# Fitting a helical minibinder to S-adenosylmethionine decarboxylase proenzyme

The face of a β-sheet poses a mixed chemical problem: a binder has to cover aromatic and aliphatic side chains while finding partners for the polar groups it shields from water. Here that face belongs to a bacterial S-adenosylmethionine decarboxylase proenzyme, and the binder is a helical protein of 85 residues.

Target sequence: MDALGAHLLLELKECDAELLNDLDCVREVLMRAANESGATVVGDTFYKFQPIGVTGIVAIAESHIGIHTWPEYSYAAADIFTCGESLRPYRAAEMIIQGLRCGEPSITEIKRGIVVPRTVAVGLR

Starting binder: GSSLFSVFSDEQREALYDEVSDLLDDIDIDDPDFDEQVNALFNATFDRLYDENADDMDPQELEFFKSEFGILFVMIVLEWKRRNS

The predicted pose of the binder on its target:
């Protein structure tokens, strides 16, 4: 593989809506997913929208796992970005799918950085 | 990817980063209520941006706006924490 990293985009349909609206639960699921991926967590931040929905991120050195939940639709969108390290992003995806009791998950993988010089990180992606 | 569907321009992201960072500087990171205070800031900031933009978006665009705001805000706080730890 000649990409600098990979980005897994998770469409998490038919999840447990009560879990999706529970900030502590969502955070715990993502923290476990990060640990099972072989990553060393360097930070995390999670916030709850009024009246509903959780958004958050787990930082892993130069990588991350992010999520936003729509409990009203039993749906969440998550992403797992890895940057050239030997992480196990599909293991993290499985942990998230299982932890949120997702009934109809889908994963899209995008390779990143084949032609991008290593000069500056590009925004907040 | 998401650049075709990005809600925030680079200028808007920079402006939001500056605004949120200035507000975070007034919150004591060692306060036991830090997370609650930042979550209140999170919702106050979202409510303002929602009020400024809602008339120009349909319901689905608003949901996408909400998620993009959420990710942007948490990234800003993460970076701010890294600088202040």
């Amino acid at each position: 593989m000649d990409a600098l990293g990979a980005h897994l985009l998770l469409e998490l349909k038919e999840c447990d809506a009560e879990l999706l609206n529970d900030l502590d639960c969502v955070r715990e699921v993502l923290m476990r997913a990060a640990n099972e991926s072989g990553a060393t967590v360097v930070g995390d931040t999670f916030y709850k929208f009024q009246p509903i929905g959780v958004t958050g991120i787990v930082a892993i050195a130069e990588s991350h796992i992010g999520i936003h939940t729509w409990p009203e639709y039993s749906y969440a969108a998550a992403d797992i970005f890895t940057c050239g390290e030997s992480l196990r992003p599909y293991r993290a995806a499985e942990m998230i799918i299982q932890g949120l009791r997702c009934g109809e998950p889908s994963i899209t993988e995008i390779k990143r950085g084949i032609v991008v010089p290593r000069t500056v990180a590009v925004g907040l992606r | 990817g998401s650049s075709l569907f990005s809600v925030f321009s680079d200028e808007q992201r920079e402006a939001l980063y500056d605004e949120v960072s200035d507000l975070l500087d007034d919150i004591d990171i060692d306060d036991p209520d830090f997370d609650e205070q930042v979550n209140a800031l999170f919702n106050a900031t979202f409510d303002r941006l929602y009020d400024e933009n809602a008339d120009d978006m349909d319901p689905q665009e608003l949901e996408f706006f909400k998620s993009e705001f959420g990710i942007l805000f948490v990234m800003i706080v993460l970076e701010w924490k890294r600088r202040n730890s």

At the start, binder helix 2 lies along target residues Tyr47 to Gln50. Helix 3 crosses the sheet, from target Trp70 and His68 to Thr45 and Ile57. All structures and outcomes here are computed, and none has been confirmed by experiment. Each design makes one change to the parent, the best design up to that point.

## Phe46Tyr

Binder Phe46, in helix 2, rests against target Phe49. When introduced into this binder, Phe46Tyr is predicted to improve binding, and the design becomes the parent.

Tyrosine keeps the contact with Phe49. Its hydroxyl may suit a partly exposed position, but no new hydrogen bond to the target appears, so the contacts do not explain the gain.

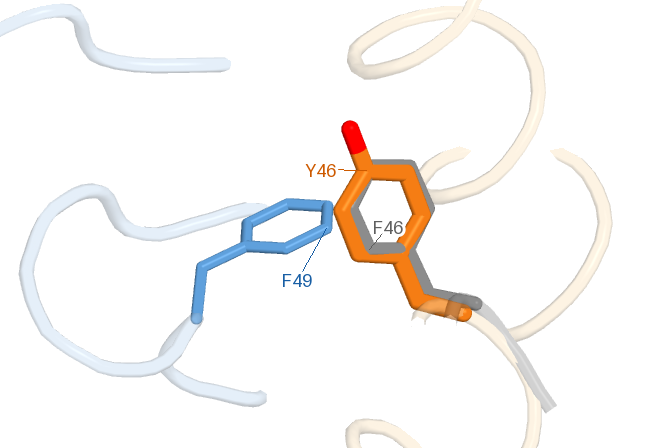
Binder Phe46Tyr beside target Phe49, with the old side chain in gray, the new one in orange and the target in blue. The close-ups each come from a single predicted structure, whose polar contacts are dashed; some don't hold up in repeat predictions, and the text doesn't count them.

## Phe42Gly

Binder Phe42, a helical turn earlier, lies against target Tyr47, Lys48 and Phe49. According to the structural model, Phe42Gly increases binding. It is carried forward with Phe46Tyr.

The binder backbone at Gly42 and Asn43 now hydrogen-bonds to target Tyr47, as does the Asn43 side chain, and binder Asn39 gains contact with target Lys48. In exchange, binder Val38 leaves Tyr47, and Asn43 gives up its bond to the Lys48 backbone and its contact with Phe49. Glycine usually costs helix stability, but removing the ring probably lets the target tyrosine reach the helix backbone.

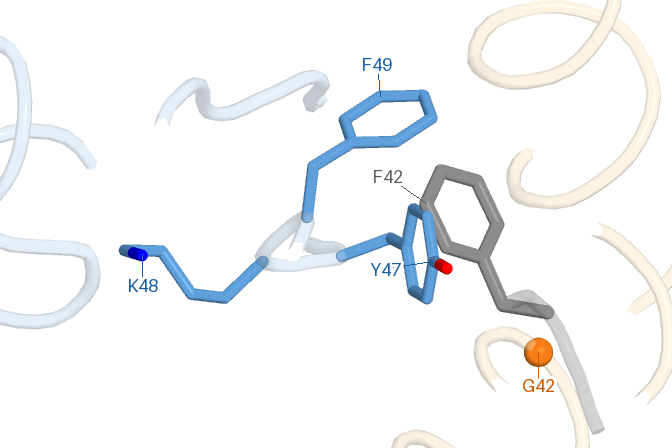
Binder Phe42Gly with target Tyr47, Lys48 and Phe49.

## Ser2Ala

Binder Ser2 sits in the N-terminal loop, with no steady target contact. With Ser2Ala, the model suggests, the binder may well bind just as before. Alanine makes no lasting contact either, and the parent stays.

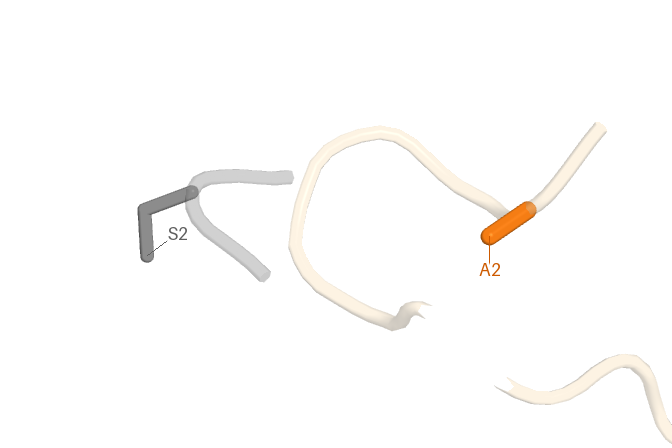
Binder Ser2Ala, with the old binder laid onto the new pose and no target residue near enough to draw.

## Ala54Ser

Binder Ala54, in helix 2, does not consistently touch the target. Introducing Ala54Ser has no appreciable effect on predicted binding. The added hydroxyl finds no target partner, and the change is not kept.

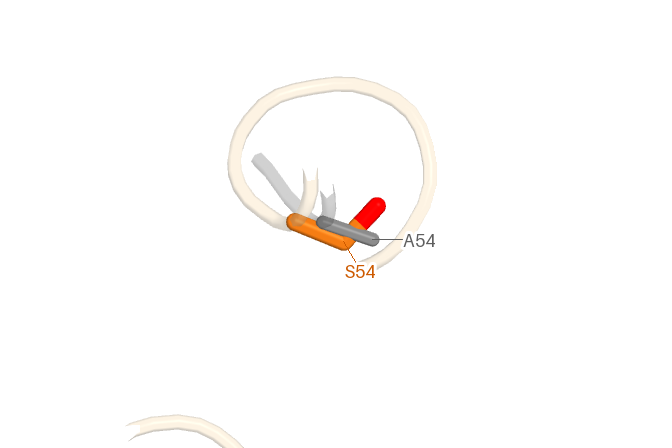
Binder Ala54Ser, with no target residue close enough to show.

## Lys66Glu

Binder Lys66, in helix 3, leans on target Phe49 and hydrogen-bonds to the backbone of target Ile52. In the structural model, Lys66Glu decreases binding, so lysine stays.

Glutamate still touches Phe49 but loses the hydrogen bond. A carboxylate cannot donate to a backbone carbonyl, which likely explains the decline, and repulsion from nearby target Glu72 may contribute.

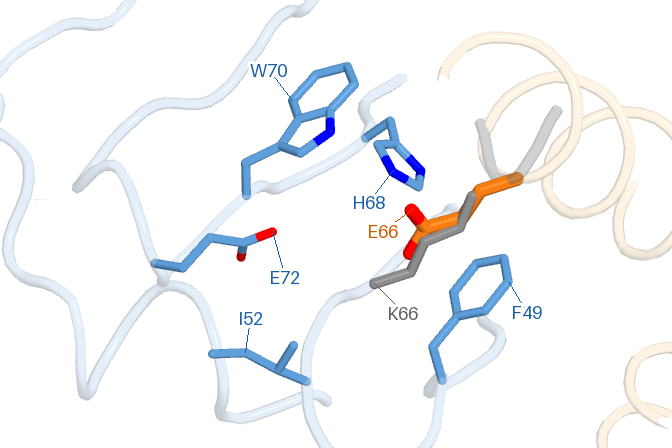
Binder Lys66Glu with target Phe49, Ile52, His68, Trp70 and Glu72.

## Tyr46Arg

The parent's Tyr46 sits against target Phe49. With Tyr46Arg, the binder is expected to bind far less avidly, and the change is dropped.

The model cannot place this design reliably, so its contacts cannot be read. Both phenylalanine and tyrosine support the interface, which suggests that a flexible, charged side chain is a poor substitute for a ring here.

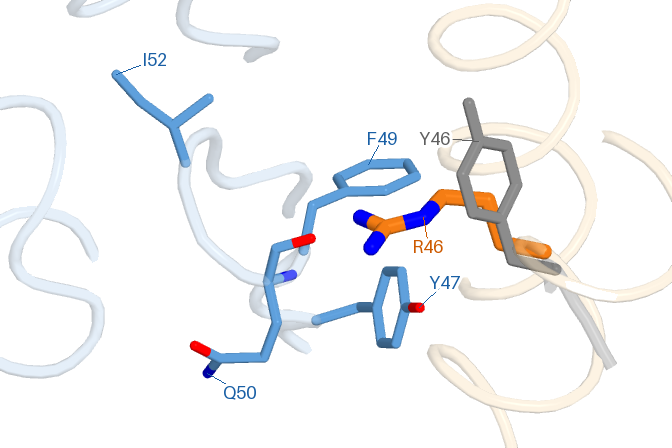
Binder Tyr46Arg laid onto the parent's pose, with target Tyr47, Phe49, Gln50 and Ile52.

## Phe69Ile

Binder Phe69, in helix 3, contacts target Tyr47 and Phe49. When introduced into the parent, Phe69Ile severely impairs predicted binding and is not kept.

No dependable bound arrangement emerges. Isoleucine is hydrophobic too, but it is shorter and β-branched, and probably cannot span the target's rings as a flat phenyl group does.

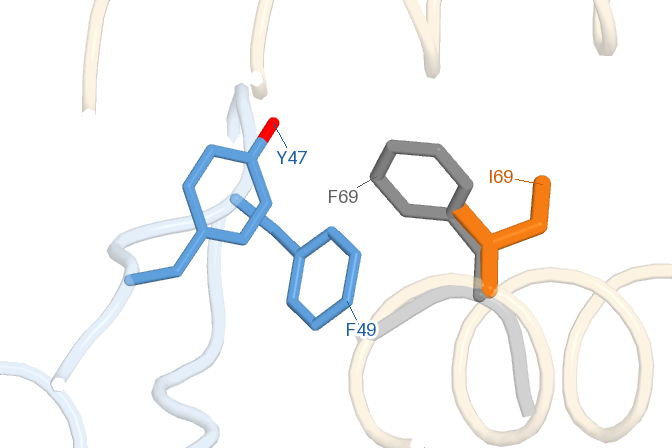
Binder Phe69Ile with target Tyr47 and Phe49.

## Ser67Met

Binder Ser67, in helix 3, meets target His68 and Trp70. According to the model, Ser67Met leaves binding essentially unaffected. Methionine touches the same residues, apparently gaining nothing from its length, and the parent stands.

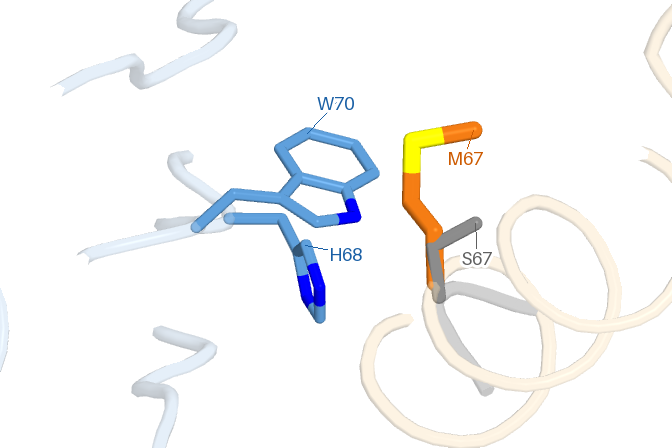
Binder Ser67Met with target His68 and Trp70.

## Val77Trp

Binder Val77, farther along helix 3, rests on target Thr45. With Val77Trp, the prediction is for much less avid binding, so valine is retained.

Tryptophan still contacts Thr45, and binder Leu78 now does too, but the binder shifts on the target. The large indole probably fits only by displacing the helix, at a cost that the added contact does not repay.

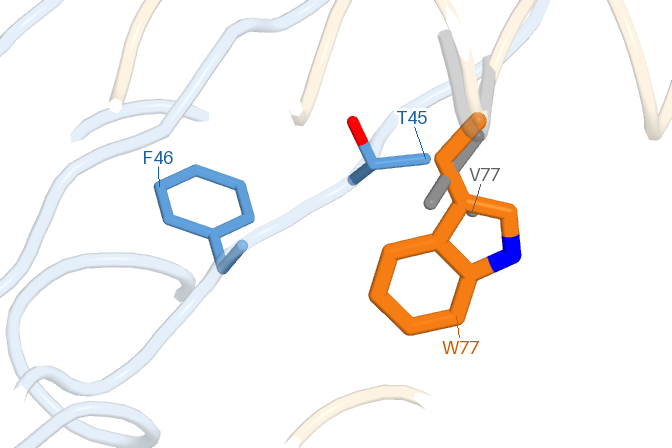
Binder Val77Trp with target Thr45 and Phe46.

## Lys66Ala

Binder Lys66 reaches past target Phe49, touching it, to bond with the target's Ile52 backbone. Introducing Lys66Ala greatly impairs modelled binding, and the parent is unchanged.

Alanine only grazes Phe49 and makes no bond to Ile52. Shortening the side chain appears to remove both of lysine's contributions.

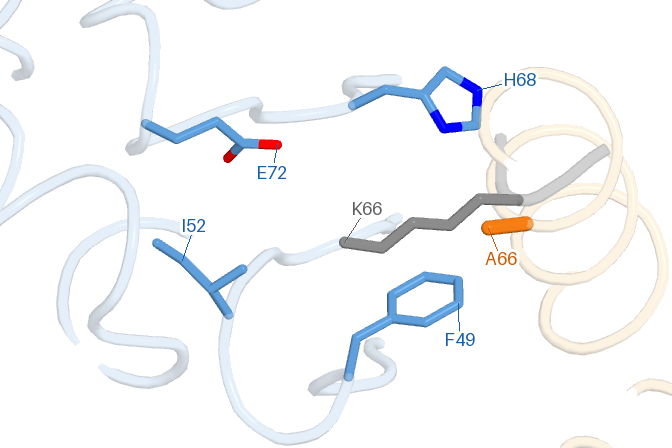
Binder Lys66Ala with target Phe49, Ile52, His68 and Glu72.

## Lys66Ile

Lys66Ile puts a branched hydrocarbon where the binder's lysine meets target Phe49 and Ile52. According to the structural model, the change sharply decreases binding, and it is discarded.

Isoleucine preserves contact with Phe49 but has no side-chain donor. Glutamate, alanine and isoleucine all lose the Ile52 bond, making that the likely common cause. The contacts do not explain why glutamate is the least damaging.

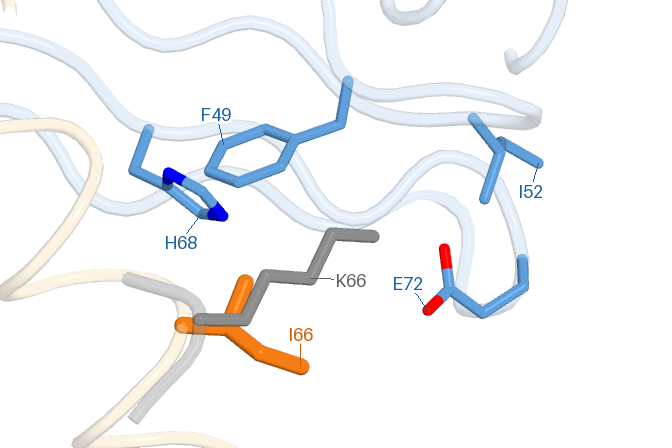
Binder Lys66Ile with target Phe49, Ile52, His68 and Glu72.

## Phe73His

Binder Phe73, in helix 3, lies against target Tyr47. With Phe73His, predicted binding is much as before, and the parent stays. Histidine keeps the contact, suggesting that a smaller, more polar ring can serve here.

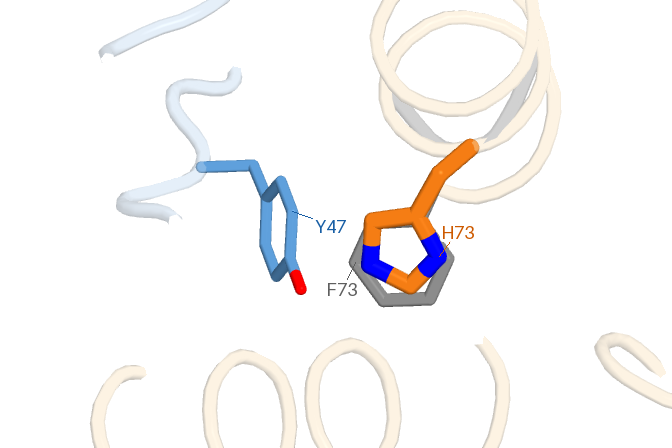
Binder Phe73His beside target Tyr47.

## Asp30Lys

Binder Asp30 occupies a loop and has no persistent target contact. When introduced into this binder, Asp30Lys has essentially no computed effect on binding. Lysine also finds no partner, so the reversed charge is probably too remote to matter. The change is not kept.

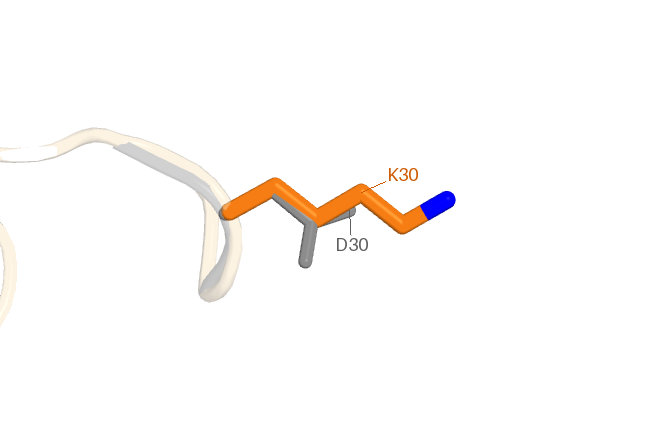
Binder Asp30Lys, with no target residue near enough to draw.

## Ile71Leu

Binder Ile71, in helix 3, just brushes target Thr55. In the model, Ile71Leu leaves binding about the same. Leucine's contact is equally faint, so moving the branch point seems to alter little, and isoleucine stays.

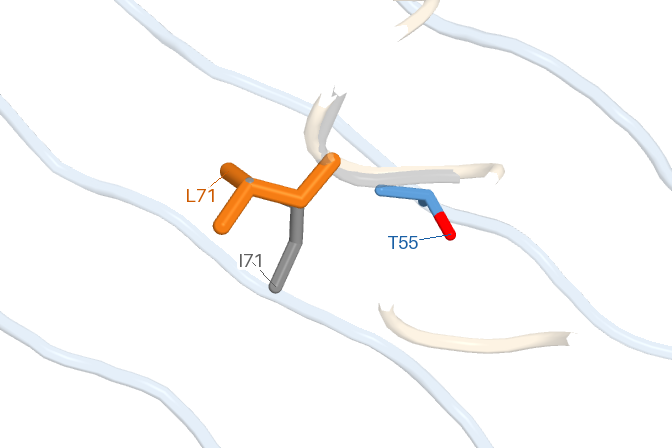
Binder Ile71Leu beside target Thr55.

## Ile71Met

Ile71Met places a longer, unbranched side chain where binder Ile71 skims target Thr55. By the model's estimate, this design may well bind just as the parent does, and it is not adopted. Methionine makes fuller contact with Thr55, but the extra packing appears to be worth little.

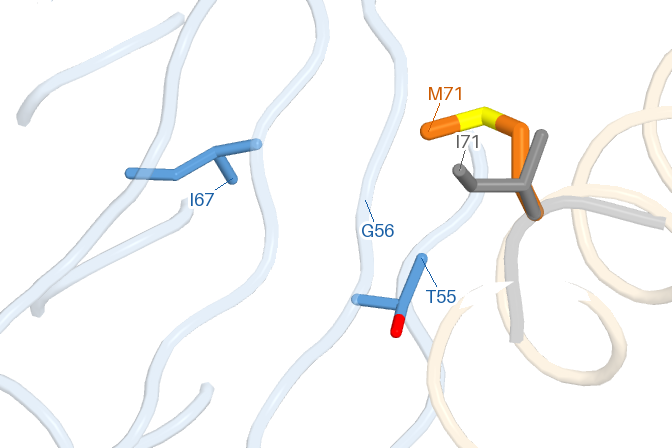
Binder Ile71Met with target Thr55, Gly56 and Ile67.

## Ser67Ala

Ser67Ala removes the hydroxyl from the binder residue touching target His68 and Trp70. Introduced into the parent, it has no notable effect on predicted binding and is not kept. Alanine retains the contacts. Taken with the methionine result, this suggests that neither the hydroxyl nor an exact size is required.

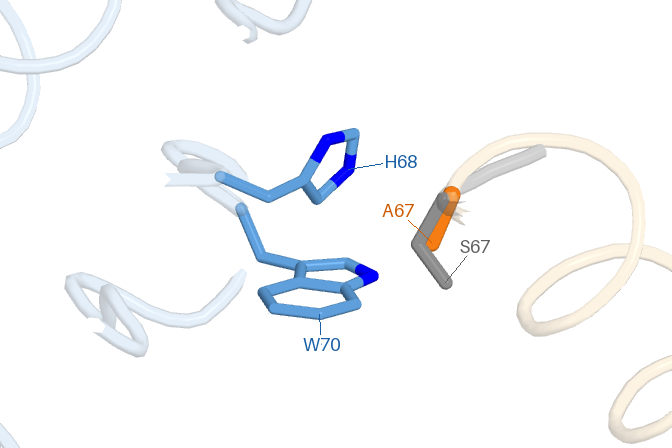
Binder Ser67Ala with target His68 and Trp70.

## Asn43Lys

Binder Asn43, in helix 2, lies against target Tyr47 and hydrogen-bonds to it through both backbone and side chain. According to the structural model, Asn43Lys strongly decreases binding, so asparagine remains.

Lysine keeps only the backbone bond. Binder Gly42 also loses its bond to Tyr47, and binder Asn39 loses its packing and hydrogen bond with target Lys48. The longer, charged side chain seems to unseat this whole stretch of helix.

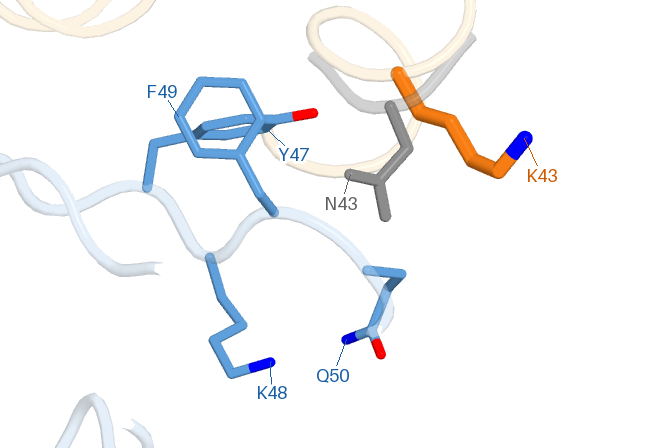
Binder Asn43Lys with target Tyr47, Lys48, Phe49 and Gln50.

## Asn39His

Binder Asn39, in helix 2, touches target Tyr47 and Lys48 and hydrogen-bonds to the Lys48 backbone. With Asn39His, the binder is predicted to bind far less avidly, and the parent stands.

Histidine reproduces those contacts, although binder Asn43 no longer packs against Tyr47. The bulkier ring may disturb the neighbouring fit, but the contacts do not fully account for so large a loss.

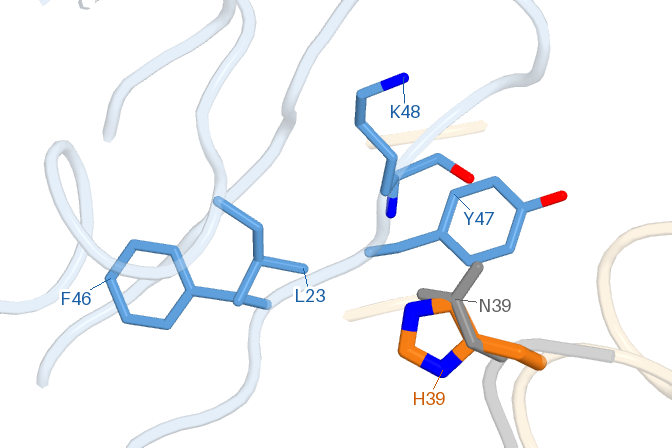
Binder Asn39His with target Leu23, Phe46, Tyr47 and Lys48.

## Asn39Leu

Asn39Leu replaces the binder amide that meets target Tyr47 and Lys48 with a hydrocarbon of similar shape. When introduced into this binder, it greatly impairs predicted binding and is dropped.

Leucine stays against Tyr47 but loses both the packing and the hydrogen bond with Lys48. A new bond from the backbone of binder Leu78 to target Thr45 does not compensate. Together with histidine, this result suggests that the position needs both compactness and hydrogen bonding.

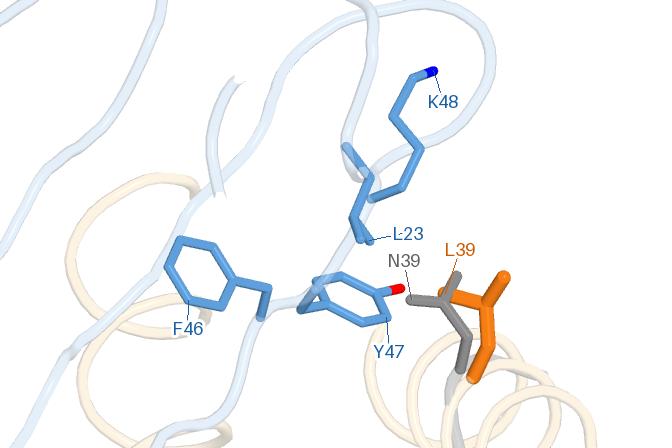
Binder Asn39Leu with target Leu23, Phe46, Tyr47 and Lys48.

## The resulting design

The best design carries Phe46Tyr and Phe42Gly. Its predicted binding is far better than that of the starting binder, and its interface is modelled with confidence.

Final binder: GSSLFSVFSDEQREALYDEVSDLLDDIDIDDPDFDEQVNALGNATYDRLYDENADDMDPQELEFFKSEFGILFVMIVLEWKRRNS

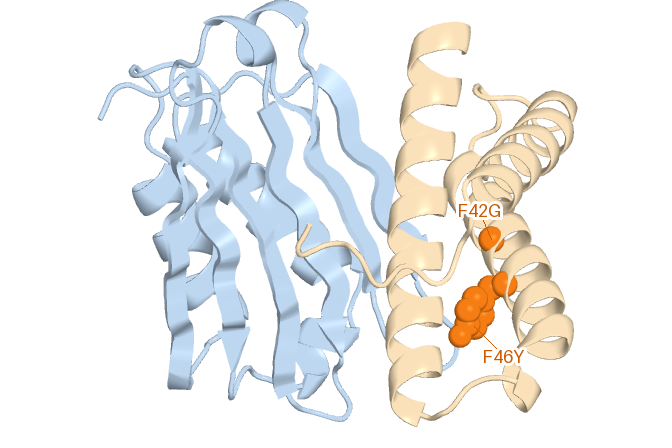
The whole final complex, with the target in pale blue, the binder in pale orange and the changed binder positions, Gly42 and Tyr46, as orange spheres.

## What this target wants from a binder

The predictions favor an interface built around target Tyr47 and Phe49. On binder helix 2, that means glycine at 42 to make room for Tyr47, asparagine at 43 to hydrogen-bond to it, and asparagine at 39 to reach the target's Lys48 backbone. Around Phe49, they favor aromatic rings at binder positions 46 and 69, with tyrosine preferred at 46. Lysine at binder position 66 supplies both a chain to lie against Phe49 and a donor for the target's Ile52 backbone.

Farther along helix 3, a compact side chain such as Val77 suits target Thr45. Binder Val74 and Leu78 cover the sheet around target Ile57, while binder Glu63 and Lys81 hydrogen-bond to target Trp70 and the Asp44 backbone, respectively, though no change tests these four positions. Binder positions 67, 71 and 73 tolerate the substitutions tried without benefit, as do the noncontacting positions 2, 30 and 54.

The predictions argue against a bulky ring at binder position 42 or 77, loss of the ring at 46 or 69, loss of the donor at 66, and replacement of the small amides at 39 and 43. They favor a close fit with well-placed hydrogen bonds over simply adding hydrophobic surface.